# Side-chain changes in a nanobody against an Amycolatopsis protein

The nanobody covered a surface of helix and loop on a peptidoglycan binding-like domain-containing protein from Amycolatopsis, where nonpolar side chains lay beside charged ones. All structures and binding outcomes here came from computer prediction, and none was measured.

Target sequence: MRRILVTAAVLTAGFGLAPATASADVSAAAATCNSVKKISLGNNYIRQPVNTNGAGRNCQLSYGDSGSAVTALQQALKLCNYKANIAADGDFGEQTLKALIYAQEKRGVDNDGIYGPITRGVLGWPAYNGNGFTGSCAKDV

Starting nanobody: QVQLQESGGGLVQAGGSLRLSCAASGNPVSSLTIGWYRQAPGKEREFVAAITSSGSLIYADSVKGRFTISRDNAKNTVYLQMNSLKPEDTAVYYCASLRGRYWGQGTQVTVSS

In silico complex, binder last:
């Protein structure tokens, strides 16, 4: 009969703002994905967001992030996750957020609009070779 | 309201095995994505493994091939079978749902060399 939530520290931002809160007892700063890794599938490869400072693929992207890791996520959403009508422009904006939430819902995971290891595991990923996108989508490895 | 309770931690020698349990109440585990996370002293909490409501299994690269996540819907429990344990697996292990909105208290795993 153990409580799962210790109320030692809760930050609340108030009414007019969505609070960015985490319990101090269980909070973790997830490393932001800041680059892209090619992962070999024999003659093909996929491109996935990574963090270059130790977290590897165990990293996050969310609204407001930018860069090549966001572009890789956008390409996956566009090509392999329900034909998302978004630009792969490297800016995690409202269109990318909506596309990610939709893919998360359809894949049966928490649809919070935050890319992380669980979402990586359920998305389809464009398979590339020397001629570019193969037209085929691979599962996470 | 979902409540999660970890158990099964302890002291084990390197190369040994432990099975952690995450017992849920308030919702069927079959309707949740449940993840395991761990935090070693002086380090950030990191993702270990997850099972989605649809049964997809996701592992961090550091544990692939050694850890297996599974679910028993009748017991409303998610398990983390940890084999070939290494000293670097020493941490407090947490199970969580909804990207950490519902967390357990944690269970200590200590791997001695």

Numbering runs sequentially along each chain, without an antibody scheme. Each variant was made from, and compared with, the best design so far, called the reference.

## Variant 1: R99->T

Binder R99, in CDR3, formed a salt bridge with target D112, lay against I114 and hydrogen-bonded to D110 through its backbone. With threonine there, the design came out far behind in the prediction. No reliable binding arrangement emerged, perhaps because threonine lacks arginine's reach and charge.

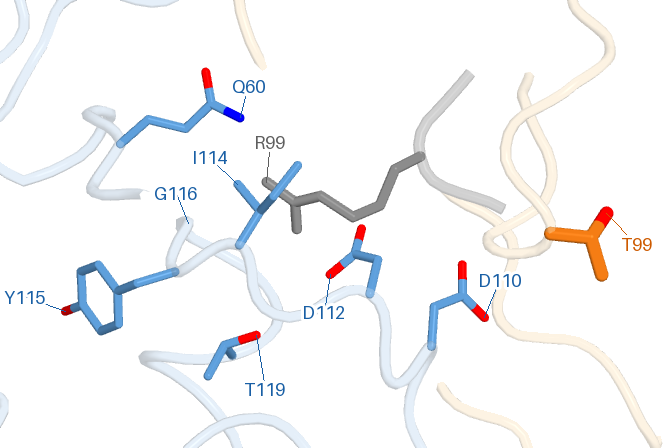
R99->T near target D110, D112 and I114, with the old side chain gray, the new one orange and target residues blue. Each close-up shows one of several predicted models, with close polar atoms joined by dashes; the text goes by what most predictions agree on, which may be fewer bonds.

## Variant 2: T33->S and G100->S

In CDR1, T33 rested on target I118, while G100 in CDR3 had no lasting contact. The predicted effect was negative, and the binder's placement became uncertain. Losing threonine's methyl group or glycine's flexibility could have been responsible.

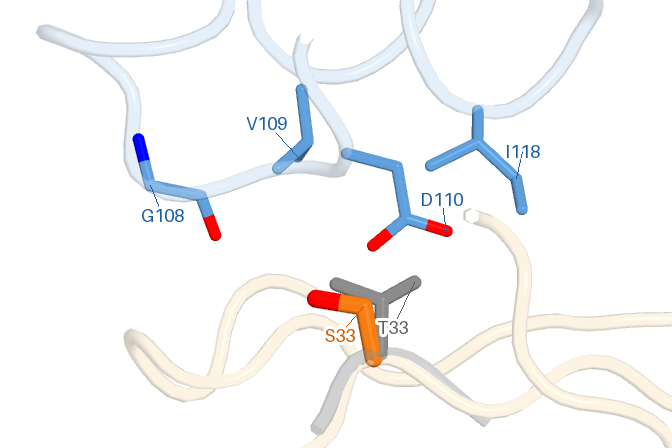
T33->S beside target G108, V109, D110 and I118.

## Variant 3: S53->T and L98->N

S53, in CDR2, hydrogen-bonded to the backbone of target G108, and L98, in CDR3, grazed D110. This pair came out ahead in the prediction and became the reference. The binder shifted, T53 kept the hydrogen bond, and N98 settled against D110. A polar amide may suit that acidic neighbor better than leucine, though neither change was tested alone.

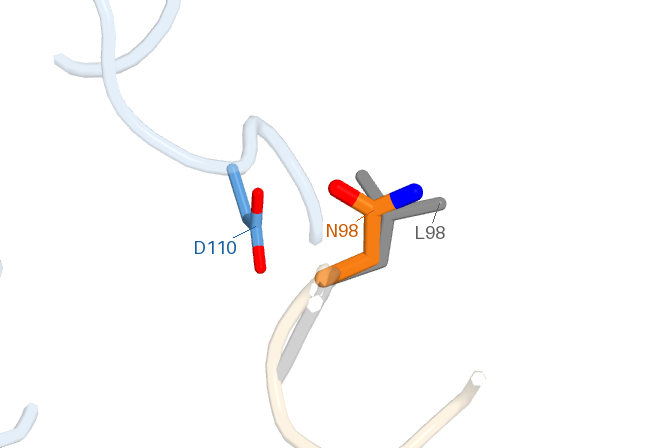
L98->N next to target D110.

## Variant 4: I58->A and R99->W

I58, in CDR2, sat against target G121, and R99 retained its backbone hydrogen bond to D110. The changes were predicted to be very harmful, leaving no dependable model of the complex. Alanine may have left a gap, or tryptophan may have fitted poorly beside the acidic loop.

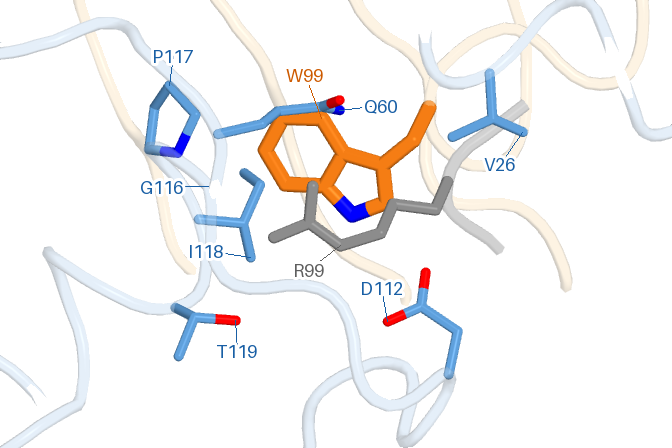
R99->W with nearby target residues including D112, P117 and I118.

## Variant 5: I58->L and R99->G

The same contacts, with target G121 and D110, were at stake. This variant also fell far behind in the prediction and could not be placed reliably. Leucine preserved size but altered branching, while glycine removed a side chain altogether; either might have unsettled the fit.

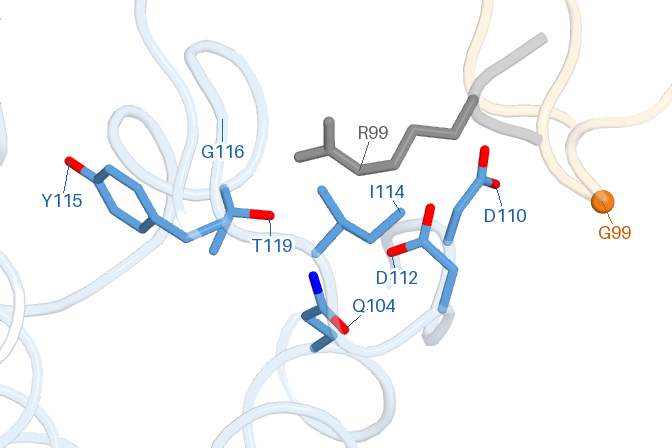
R99->G near target D110, D112 and I114.

## Variant 6: T33->N

Binder T33 still leaned on target I118. Here the predicted effect of asparagine was strongly negative. N33 hydrogen-bonded to the backbone of target G108 but left I118, and as the binder moved, its framework residue W103 lost target V26. In this setting, the new bond apparently did not repay the lost packing.

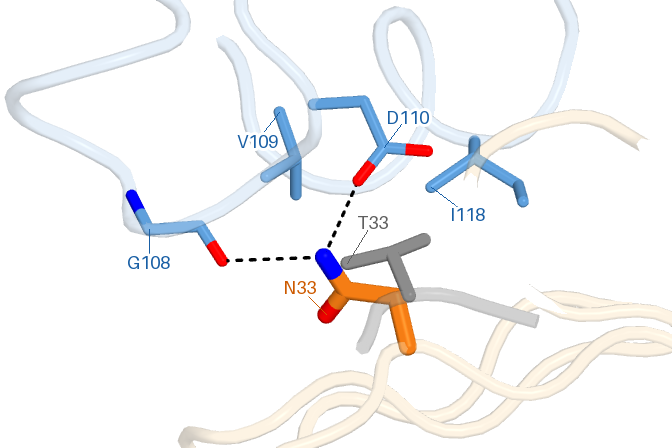
T33->N among target G108, V109, D110 and I118.

## Variant 7: I58->T

This change altered only the binder residue lying against target G121. The prediction put it far behind, with no convincing docked arrangement. Threonine branches like isoleucine but is smaller and polar, suggesting that this helix needed more nonpolar surface against it.

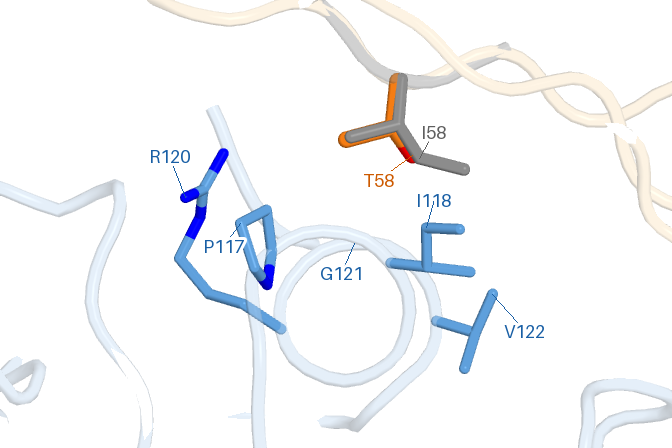
I58->T facing target I118, G121 and V122.

## Variant 8: T33->H and A50->Y

Both T33 and the CDR2 residue A50 touched target I118. Replacing them was predicted to be severely harmful, and the binding mode was left unresolved. One or both rings probably crowded the space around I118.

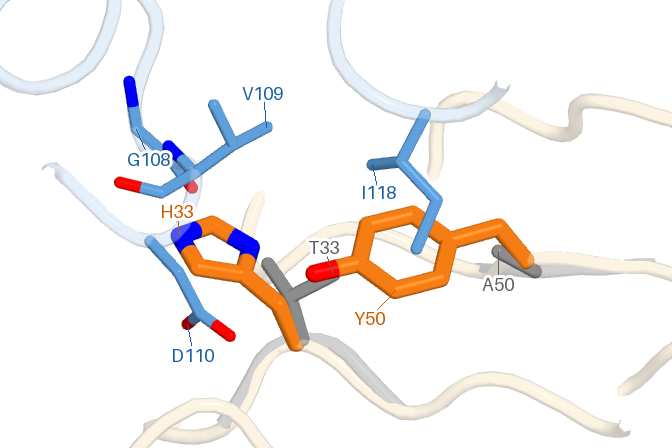
T33->H and A50->Y around target V109 and I118.

## Variant 9: T53->R

Binder T53 hydrogen-bonded to the backbone of target G108. Arginine was predicted to be helpful, and this variant became the reference. In a shifted arrangement, R53 lay along target G108 and V109 and hydrogen-bonded to both backbones. Its length and multiple donors likely let it engage more of the loop.

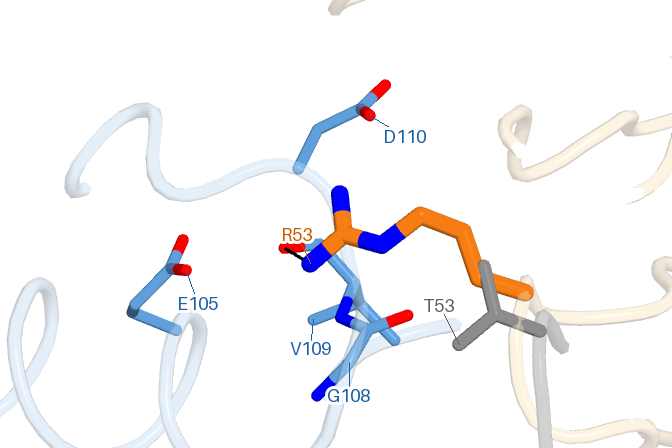
T53->R beside target E105, G108, V109 and D110.

## Variant 10: A50->V

The methyl group of binder A50 met target I118. Valine had a large negative predicted effect, and no trustworthy complex formed in the model. Since the side chain stayed nonpolar, a lack of room was the likeliest explanation.

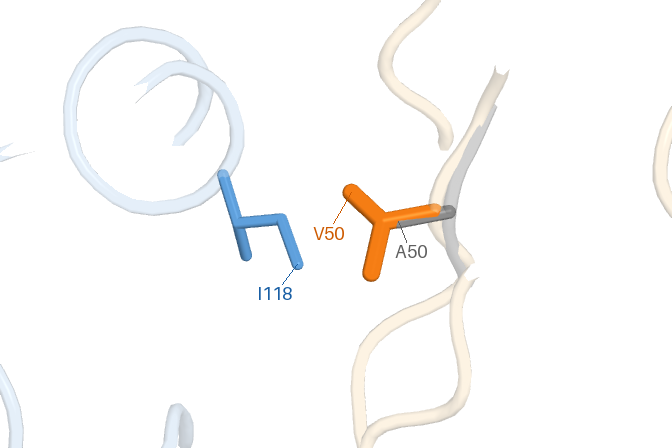
A50->V next to target I118.

## Variant 11: T33->N and S56->V

By now T33 both touched target I118 and hydrogen-bonded to the G108 backbone. S56, in CDR2, only brushed target V122. The pair came out ahead in the prediction and was carried forward as the reference.

The binder repositioned, with N33 keeping the G108 bond but leaving I118, and V56 nestling against V122. That nonpolar pairing may have offset the lost contact. Asparagine had fared badly in variant 6, so its predicted value seemed to depend on context, possibly V56, R53 or both.

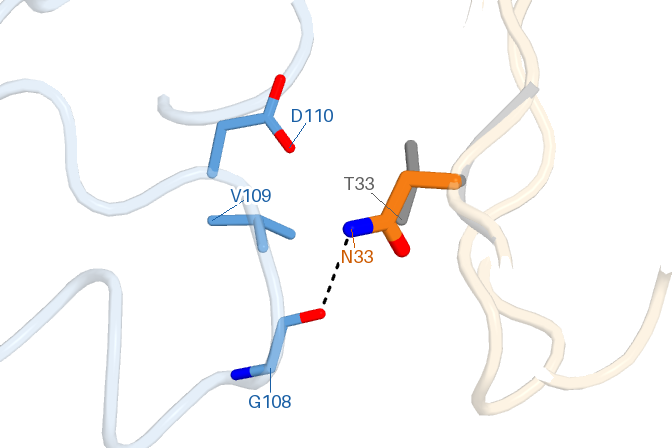
T33->N near target G108, V109 and D110.

## Variant 12: N98->H and R101->W

N98 now made only slight contact with target D110, and R101, in CDR3, had no consistent partner. These changes were predicted to be harmful. H98 pressed against target D110 and I118, and W101 skimmed R2, but the binder moved and its framework residue E44 lost target A29. The added contacts may not have made up for that displacement.

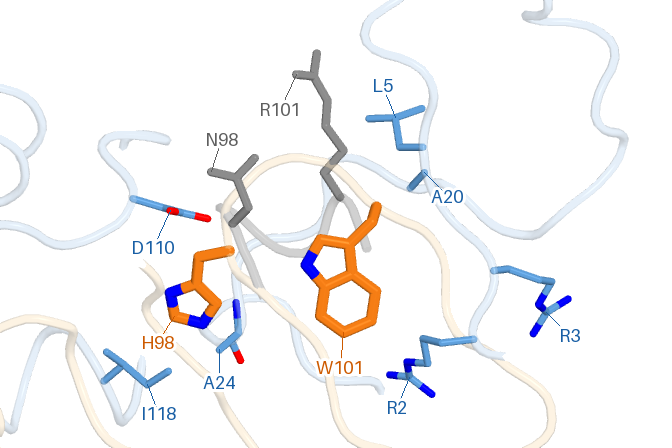
N98->H and R101->W with target residues including R2, D110 and I118.

## Variant 13: N33->V and N98->R

N33 hydrogen-bonded to the backbone of target G108, while N98 grazed D110. The pair was predicted to be harmless but no improvement, so the reference stood. V33 exchanged the hydrogen bond for packing against target V109 and I118, and R98 remained at the edge of D110.

As the binder shifted, its R99 left target D110, gaining a salt bridge with D112 plus packing and a backbone hydrogen bond at I114. Binder E44 lost target A29. Gains and losses seemingly balanced.

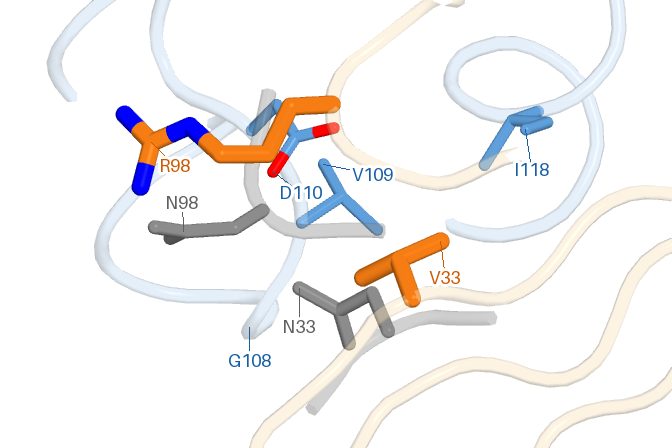
N33->V and N98->R around target G108, V109, D110 and I118.

## Variant 14: Y59->L and R101->G

Y59, in CDR2, lightly touched target R120, and R101 had no stable contact. The prediction placed this variant behind. L59 and G101 engaged the target no more than their predecessors, but the binder shifted and its R99 stopped packing against target D110. The changed residues' own contacts did not explain the decline.

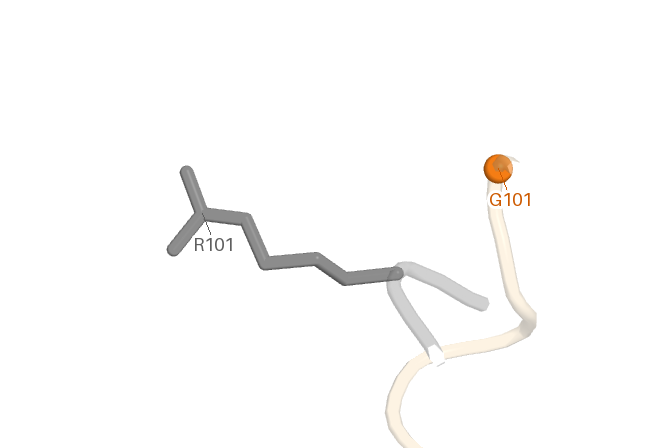
R101->G, with no target residue close enough to be drawn.

## Variant 15: I58->F and R99->N

I58 covered target I118 and G121, while R99 lay against D110 and hydrogen-bonded to it through its backbone. The predicted effect was sharply negative, with no credible placement of the binder. Phenylalanine may have been too bulky, or asparagine too short and uncharged.

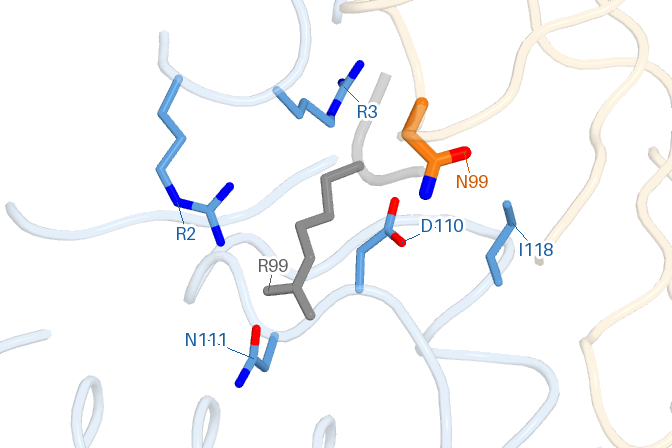
R99->N near target D110, N111 and I118.

## What the target asks of a binder

The best design was variant 11, which carried T33->N, S53->R, S56->V and L98->N relative to the start. It came out far ahead of the starting nanobody in the prediction, with a confidently modelled interface.

Final nanobody: QVQLQESGGGLVQAGGSLRLSCAASGNPVSSLNIGWYRQAPGKEREFVAAITRSGVLIYADSVKGRFTISRDNAKNTVYLQMNSLKPEDTAVYYCASNRGRYWGQGTQVTVSS

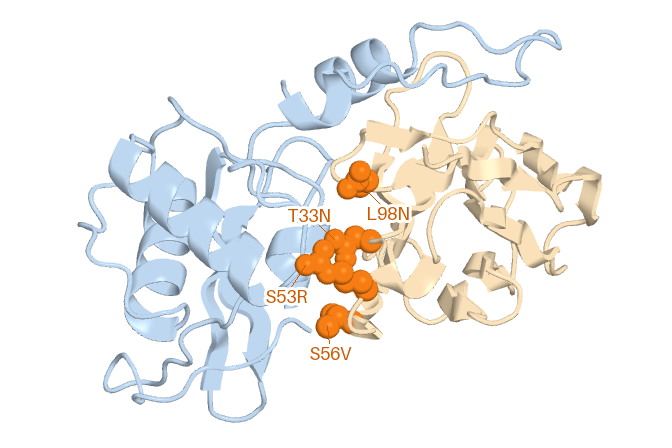
The final complex, with the target pale blue, the binder pale orange and side chains that differ from the start as orange spheres.

The predictions favored closely fitted nonpolar side chains over the target helix bearing I118, G121 and V122: a small alanine at binder position 50, isoleucine at 58 and, in a paired change, valine at 56. Along the target's G108 to D112 loop, they favored arginine at binder positions 53 and 99. Positions 33 and 98 were more permissive, with two asparagines or a valine and an arginine faring about equally in the final setting.

The binder's framework also carried the modelled interface, although these positions were never varied. F47 lay against target N58, P117 and I118, D61 formed a salt bridge with target R57, and K64 hydrogen-bonded to the backbone of target V141.

The predictions argued against enlarging binder A50, replacing I58 or R99, and assuming that a change at position 33 would behave alike in every background.